Fitting a nanobody to a helical protein from Asgard archaea

How does a binder cover greasy side chains when charged ones lie right beside them? This site, on an alpha helical domain-containing protein from the Asgard group, mixes aromatic rings with acidic and basic residues across helices and loops.

Target sequence: MTGIDSDSRIIFAEGITKYFTELVKSKRIPLTLNRPKIQSRISEINSKLMSLKWSYKPLEQILHSKDLRDIEISAKDIFDSFPEKWDEILSTRGIEGKNTSAILVFIRDFFYRLRERLTNGFSDDFADAIDILCGEVLSVENLDQKNWKCLVTDGVARYHVATNIAGLKKGDIVPIAKLPSQIIHGVHSEGMFLGSPDPSKYSSDDVGKRPELTDKELGQARGILERYFTGKK

Starting nanobody: EVQLVESGGGLVQPGRSLTLSCAASGFTNNVYYDGWYRQAPGKQRELVAAIEDDKTFYADSVKGRFTISRDNAKNSIYLQMNSLRPEDTALYYCARLLITSARARHVWGQGTQVTVSS

Computed backbone of the complex, before any changes:
Amino acid sequence: MTGIDSDSRIIFAEGITKYFTELVKSKRIPLTLNRPKIQSRISEINSKLMSLKWSYKPLEQILHSKDLRDIEISAKDIFDSFPEKWDEILSTRGIEGKNTSAILVFIRDFFYRLRERLTNGFSDDFADAIDILCGEVLSVENLDQKNWKCLVTDGVARYHVATNIAGLKKGDIVPIAKLPSQIIHGVHSEGMFLGSPDPSKYSSDDVGKRPELTDKELGQARGILERYFTGKK
Amino acid sequence: EVQLVESGGGLVQPGRSLTLSCAASGFTNNVYYDGWYRQAPGKQRELVAAIEDDKTFYADSVKGRFTISRDNAKNSIYLQMNSLRPEDTALYYCARLLITSARARHVWGQGTQVTVSS
């Protein structure tokens, strides 16, 4: 039976918290930051995650808990302390800055939407800890003989995805898993495609919506999440 | 497949000590954490103690009296219970959370009864 202590969003939150701690400690964020405050708030998030995880409470109590509210407040305090337009500032710092910006946006959006992710019930499935949705390809750039950089929208924001899927073109609707950014073939890649365009399955009306995918189609995304964010390295 | 078998429960007087043991059958390197839970009649199951890597967690009601430990060579998890009180009376469960390629999965023991009374 899946409870809060085996919920994939909570397990992933712990992994993200560890990753965020290391980003702040390593000074990989080239911004003027109130680092003591940020480290204090990350510690509070970690403490509240442990309290939630070990509370073993039913979902309704979790959704209305002080611990969950305190996580939300702490995450907001962290990002409110960042310089104005910090994501734009980082984007001027080359590929490493763009990659760091994308990682921070991912972390922020994960914690800002944590309650939303839990609303539909506890889940032990790592594919439920991230956004999986149909994206529309806006542009395709050839990187080398077998690799491409795509600009993709979910209807709200735009993302870069590096891929080895040939034949993608503007207007294609493709399932995408949104992931923490990594530098792949010299570009920052914020996700992966979970298949190829199929006009019989996906249309422009599906953009931003979660598609029905098989376990095989989800398998690679689940494996990546298990490796990067469950604390096993 | 991993199985967990608890032992060491029984009837004891207030102020005494017990050691609970949890023998895990099957070896795996995908263990995320181990924990001890308890459930008294008419109450919700609650966490007693957990161990994740080298970090431990204790419920406030047992802090300072109970100690969780793990012996990886024997594939066993222990709960040392000192200064037992009547309110510690419960069915005690060992649990292990495994991370597979796609999911987190609990493995539960069957439970061992601890009764603290004079």
């Amino acid at each position: 039976m899946t409870g809060i202590d085996s919920d994939s969003r909570i397990i992933f939150a712990e992994g993200i918290t560890k990753y965020f701690t290391e980003l702040v400690k390593s000074k990989r964020i080239p911004l003027t930051l109130n680092r003591p405050k940020i480290q204090s708030r990350i510690s509070e998030i970690n403490s509240k995650l442990m309290s939630l995880k070990w509370s073993y409470k039913p979902l309704e109590q979790i959704l209305h808990s002080k611990d969950l509210r305190d996580i939300e407040i702490s995450a907001k305090d962290i990002f409110d302390s960042f310089p104005e337009k910090w994501d734009e500032i980082l984007s001027t710092r080359g590929i490493e800055g763009k990659n760091t910006s994308a990682i921070l946006v991912f972390i922020r959006d994960f914690f800002y939407r944590l309650r939303e992710r839990l609303t539909n019930g506890f889940s032990d499935d790592f594919a439920d800890a991230i956004d999986i949705l149909c994206g529309e390809v806006l542009s395709v750039e050839n990187l080398d003989q077998k690799n491409w950089k795509c600009l993709v929208t979910d209807g709200v924001a735009r993302y870069h995805v590096a891929t080895n899927i040939a034949g993608l073109k503007k207007g294609d609707i493709v399932p995408i898993a949104k992931l923490p950014s990594q530098i792949i073939h010299g570009v920052h890649s914020e996700g992966m495609f979970l298949g190829s365009p199929d006009p019989s399955k996906y249309s422009s009306d599906d953009v931003g919506k979660r598609p029905e995918l098989t376990d095989k189609e989800l398998g690679q995304a689940r494996g990546i999440l298990e490796r990067y964010f469950t604390g096993k390295k | 497949e991993v199985q967990l078998v608890e032992s060491g429960g029984g009837l004891v007087q207030p102020g005494r000590s017990l050691t609970l043991s949890c023998a895990a059958s099957g070896f795996t390197n995908n263990v995320y954490y181990d924990g001890w839970y308890r459930q008294a009649p008419g109450k919700q199951r609650e966490l007693v103690a957990a161990i994740e890597d080298d970090k431990t967690f204790y419920a406030d009601s047992v802090k300072g009296r109970f100690t969780i430990s793990r012996d990886n060579a024997k594939n066993s998890i222990y709960l040392q219970m000192n200064s037992l009180r009547p309110e510690d009376t419960a069915l005690y469960y060992c649990a292990r959370l495994l991370i597979t390629s796609a999911r987190a999965r609990h493995v539960w023991g069957q439970g061992t009864q601890v009764t603290v009374s004079s």

All structures and binding outcomes here are computed rather than measured. Numbering runs sequentially along each chain, not by an antibody scheme. Every substitution is in the nanobody, and each candidate is compared with its parent, the best design so far.

1. Is Ala50Gly/Ala104Leu a weaker or stronger partner for the target? Prediction: stronger, it appears. In CDR3, Ala104 rests against target Ser6, whereas leucine reaches target Ser8, Ile11, Asp124 and Phe126 and keeps the backbone hydrogen bond to Asp124. In CDR2, glycine gives up most of Ala50's contact with target Trp54. Fuller hydrophobic packing by leucine is a plausible cause, though neither substitution is tested alone. This candidate becomes the parent.

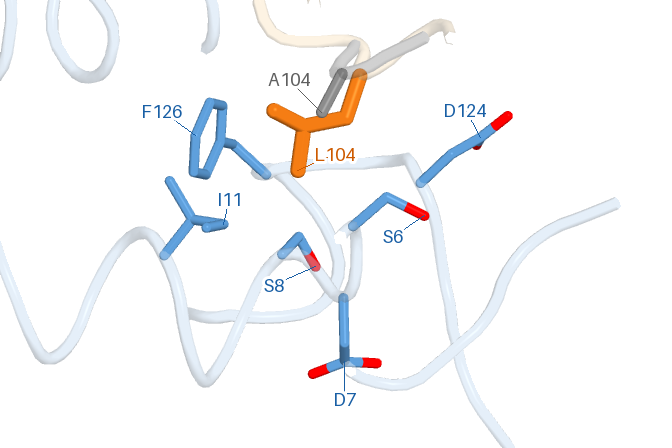
Ala104Leu near target Ser8, Ile11, Asp124 and Phe126, with the old side chain gray, the new one orange and target residues blue. Only one of the repeated predictions is pictured each time, with dashes for its possible hydrogen bonds; the description keeps to bonds found in a majority of the models.

2. What is the expected effect of Leu104Tyr on binding? Prediction: expected to diminish it greatly. Tyrosine keeps the backbone bond and adds contacts with target Ser6 and Phe229, but binder Tyr32 and Ile99 both lose their hold on Phe229. The ring may be too bulky to fit without displacing its neighbors. Leucine stays.

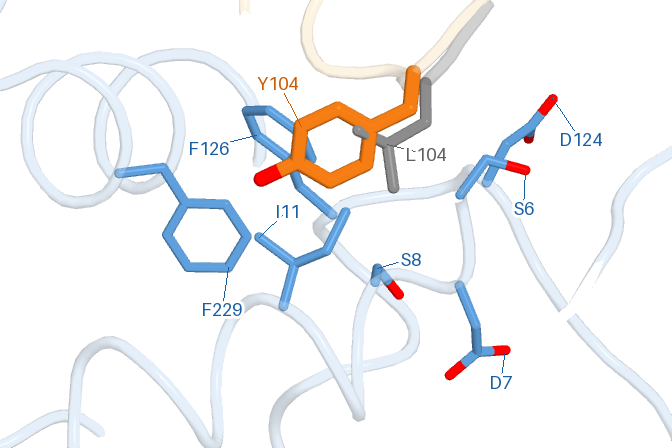
Leu104Tyr among target Ser6, Ile11, Phe126 and Phe229.

3. Which word fits binding with Phe57Trp, stronger or weaker? Prediction: neither; about equal. Either ring at this CDR2 position lies against target Trp54, and the larger one finds no new partner. The parent keeps phenylalanine.

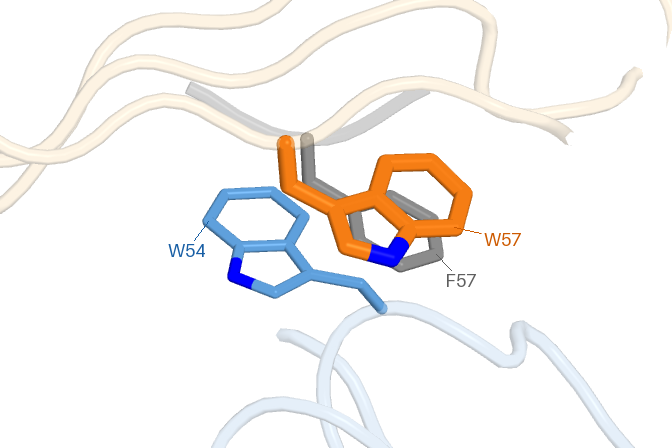
Phe57Trp beside target Trp54.

4. Does Ala102Arg/Leu104Tyr make a weaker or stronger partner? Prediction: much weaker, it appears. Arg102 in CDR3 gains a salt bridge to target Asp215, but brings positive charge close to target Arg222 and loses alanine's backbone bond to target Glu226. Tyr104 again meets target Phe229 as binder Tyr32 and Ile99 leave it. Tyrosine alone already fares badly, so arginine's share is unclear. Neither is kept.

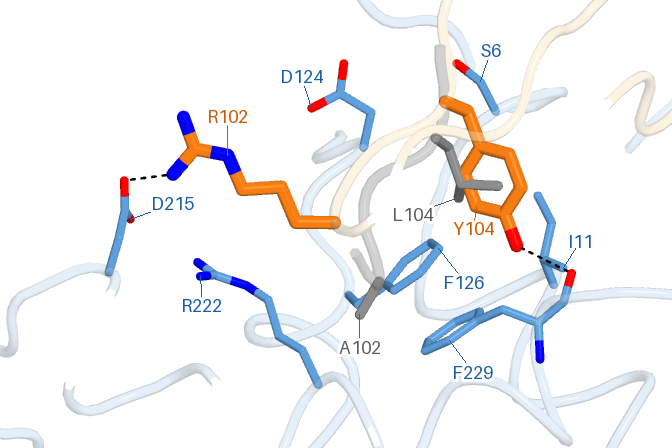
Ala102Arg/Leu104Tyr with target Phe126, Asp215, Arg222 and Phe229.

5. What should Arg103Ile do to binding? Prediction: expected to diminish it. This CDR3 arginine forms salt bridges with target Asp124, Asp125 and Asp215. Isoleucine still presses against the first two but offers them no polar partner, and covering carboxylates with hydrocarbon is probably costly. Arginine stays.

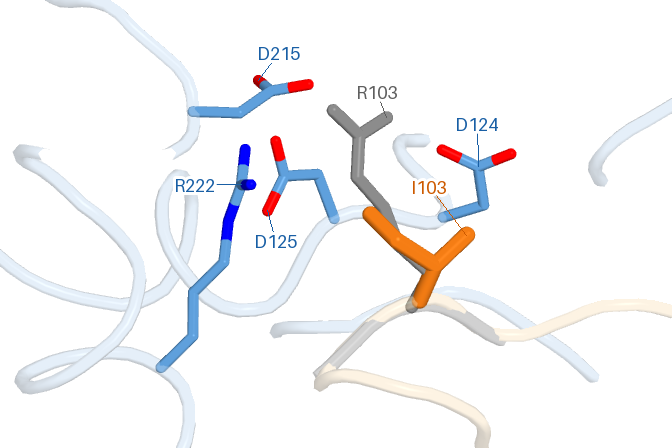
Arg103Ile near target Asp124, Asp125, Asp215 and Arg222.

6. Stronger or weaker: which describes binding with Leu97Tyr/Ile99Asn? Prediction: far weaker. In the parent's CDR3, Leu97 touches target Ser6, and Ile99 nestles against target Phe126, Glu226 and Phe229. The candidate cannot be placed reliably on the target, so there are no trustworthy new contacts to explain the result. The parent stands.

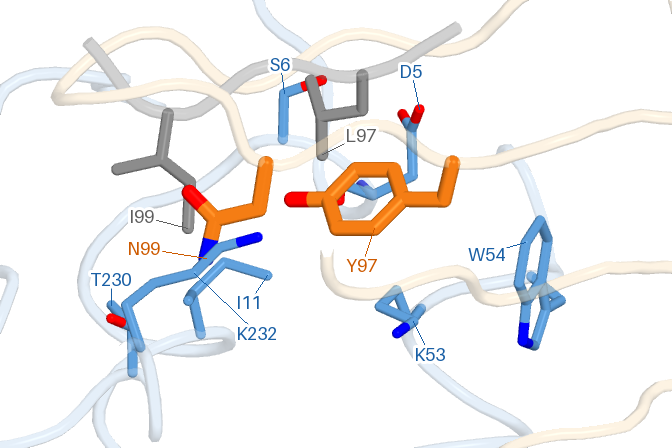
Leu97Tyr/Ile99Asn with target Asp5, Ser6, Trp54 and Thr230.

7. Is Asp34Tyr/Leu97Asn a weaker or stronger partner? Prediction: much weaker, it seems. Position 34 in CDR1 only grazes target Trp54 with either side chain. Asn97 trades leucine's packing for hydrogen bonds to target Ser6 and the Asp5 backbone, while binder Arg103 loses its bridge to target Asp215. The new bonds may not repay the cost of stripping water from an amide, although Tyr34 could also contribute. Both are dropped.

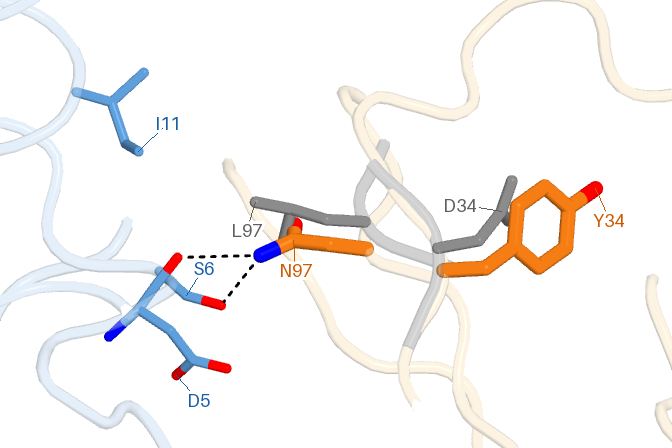
Asp34Tyr/Leu97Asn with target Asp5, Ser6 and Ile11.

8. How is Ala102Gly expected to affect binding? Prediction: it should enhance it. Removing the methyl group sacrifices packing against target Phe126 and Arg222, yet the backbone bonds to target Phe126 and Glu226 survive, and binder His106 gains a hydrogen bond to target Asp5. Glycine's flexibility may let CDR3 settle with less strain. This is the new parent.

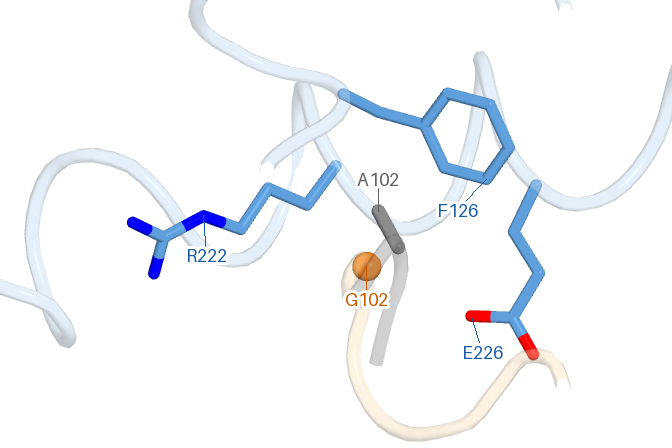
Ala102Gly beside target Phe126, Arg222 and Glu226.

9. Pick the word for binding with Asn29Trp/Glu52Val: stronger or weaker? Prediction: weaker, by a wide margin. Position 29 in CDR1 has no lasting target contact before or after. In CDR2, valine removes Glu52's repulsion with target Glu14, but also its salt bridge to target Lys53, and makes no stable contact in return. Abandoning that lysine may be the cost, though tryptophan's role is untested. Neither carries forward.

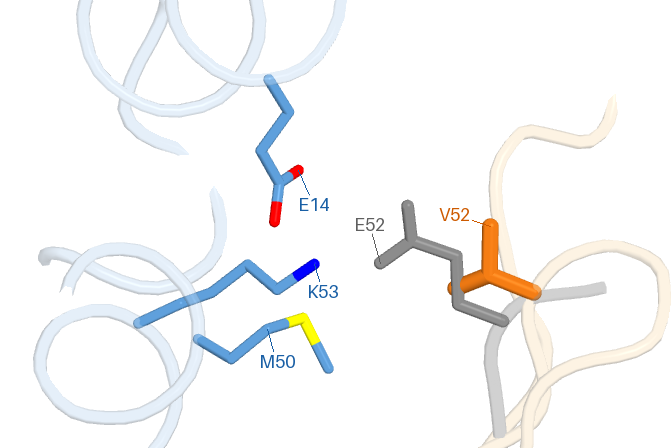
Glu52Val with target Glu14, Met50 and Lys53.

10. Does Phe57Leu/Arg103Asn give a weaker or stronger partner? Prediction: far weaker, apparently. Leu57 still meets target Trp54, but without an aromatic face. Asn103 replaces arginine's salt bridges with a hydrogen bond to target Asp124, and binder Ile99 and Gly102 let go of target Glu226. Either substitution could be responsible, and the parent is unchanged.

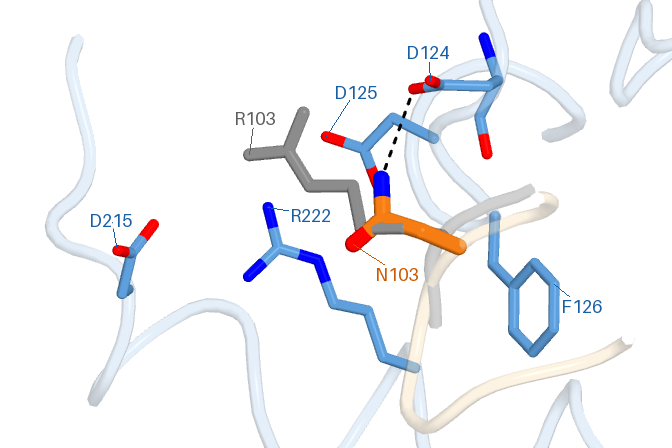
Arg103Asn near target Asp124, Asp125 and Asp215.

11. What effect on binding is expected from Tyr33His/Glu52Gln? Prediction: expected to enhance it. In CDR1, His33 keeps tyrosine's packing on target Asp5, Lys53 and Trp54 and its bond to the Asp5 backbone, while exchanging a bond to the Asp5 side chain for one to Lys53. Gln52 turns the Lys53 salt bridge into a hydrogen bond and removes a negative charge near target Glu14. Together they plausibly satisfy the lysine without repelling the glutamate. Both join the parent.

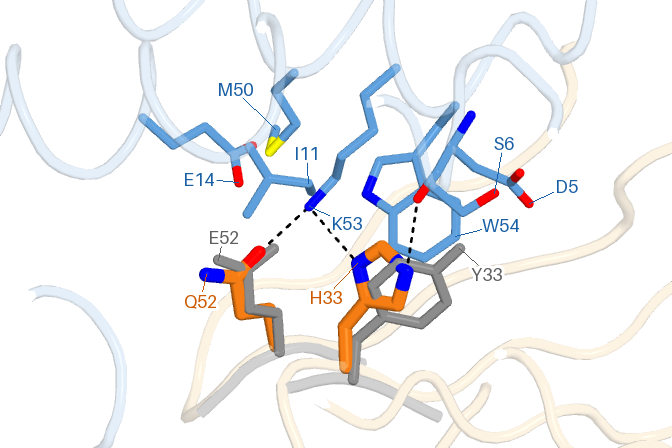
Tyr33His/Glu52Gln among target Asp5, Glu14, Lys53 and Trp54.

12. Is stronger or weaker the word for Leu104Ile/His106Phe? Prediction: weaker. Ile104 retains leucine's partners and adds target Ser6. Nearby in CDR3, Phe106 leans on target Asp5 and Ser6, which histidine only brushes. The added contacts do not explain the decline, though a nonpolar ring may suit that polar spot poorly. The pair is set aside.

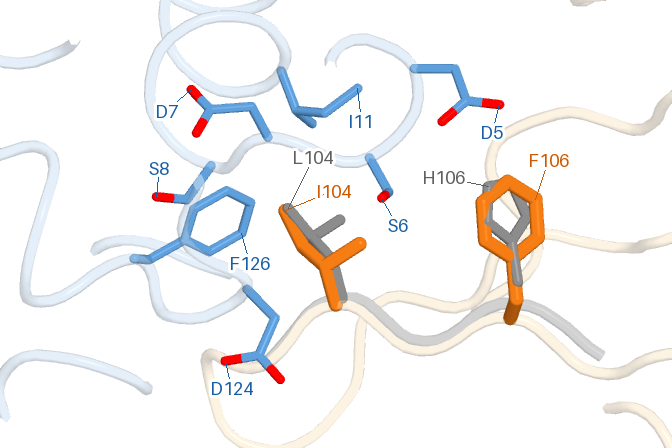
Leu104Ile/His106Phe with target Asp5, Ser6, Ile11 and Phe126.

13. Is Thr100Ser/Arg103Ser a weaker or stronger partner? Prediction: apparently neither. Position 100 in CDR3 loses only a glancing contact with target Glu226. Ser103 gives up all of arginine's salt bridges, while binder Leu104 picks up target Phe229. The bridges therefore look dispensable in this pairing, perhaps because serine, unlike isoleucine, leaves the target's aspartates open to water. The parent is retained.

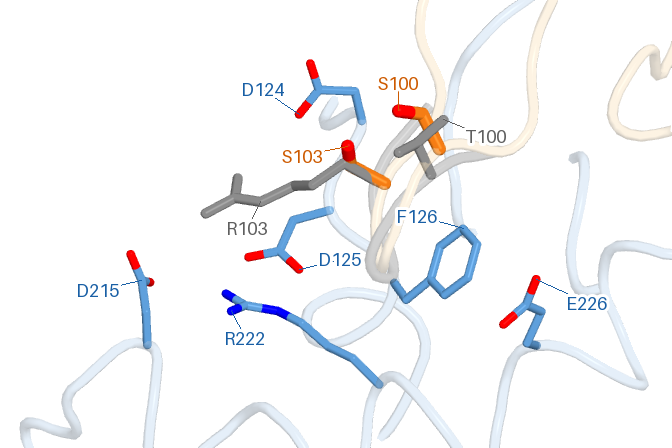
Thr100Ser/Arg103Ser near target Asp124, Asp125, Asp215 and Glu226.

14. What is Gly50Ala/Leu104Pro expected to do to binding? Prediction: expected to have little or no effect. Ala50 regains packing against target Trp54. Proline keeps leucine's packing partners but, lacking a backbone NH, loses the hydrogen bond to target Asp124. Gains and losses may cancel, and the parent stays.

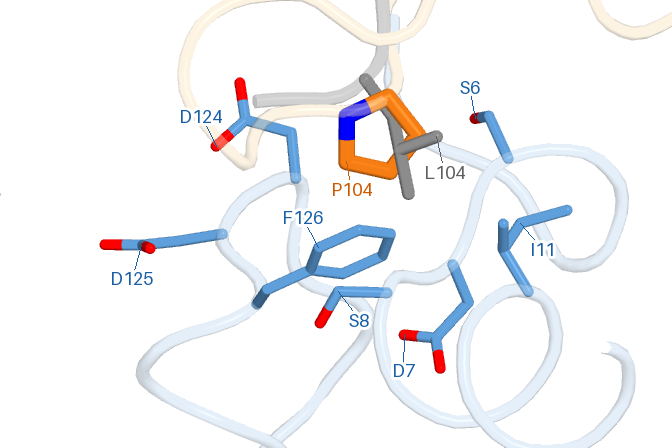
Leu104Pro among target Ser8, Ile11, Asp124 and Phe126.

The best design is candidate 11, carrying Tyr33His/Ala50Gly/Glu52Gln/Ala102Gly/Ala104Leu. It is predicted to bind far better than the starting nanobody, and its interface is modelled with confidence.

Final sequence: EVQLVESGGGLVQPGRSLTLSCAASGFTNNVYHDGWYRQAPGKQRELVAGIQDDKTFYADSVKGRFTISRDNAKNSIYLQMNSLRPEDTALYYCARLLITSGRLRHVWGQGTQVTVSS

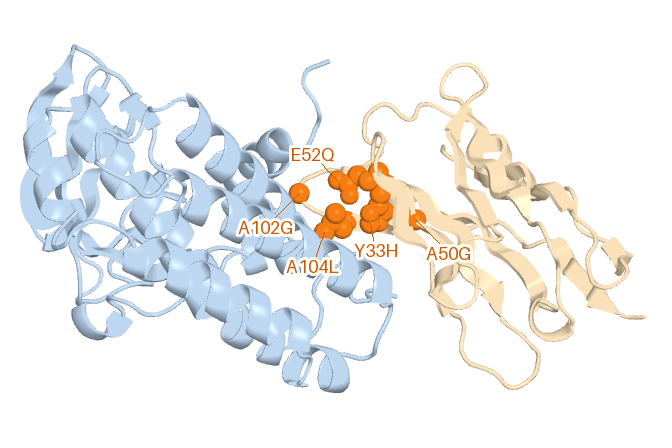
The final complex, with the target pale blue, the binder pale orange and side chains that differ from the start as orange spheres.

So what does this target want? In CDR3, the predictions favor medium-sized aliphatic side chains: Leu97 against target Ser6 and Ile11, Ile99 against target Phe126 and Phe229, and Leu104 against target Ile11 and Phe126. They prefer glycine at binder position 102, where the backbone does the bonding. Binder Arg103 complements the target's aspartates, although serine is tolerated alongside Thr100Ser.

Elsewhere, they favor the polar binder pair His33 and Gln52 around target Lys53, and an aromatic ring at binder position 57 against target Trp54. Binder Tyr32 holds target Ile11 and Glu14, while framework Tyr37, Arg45 and Leu47 surround target Tyr56, though these positions go untested.

The predictions most clearly disfavor tyrosine at binder position 104 and isoleucine at 103. Paired substitutions also caution against making binder positions 97 or 99 polar, or removing the polar group at 52. Extra contacts alone are no guarantee of better predicted binding.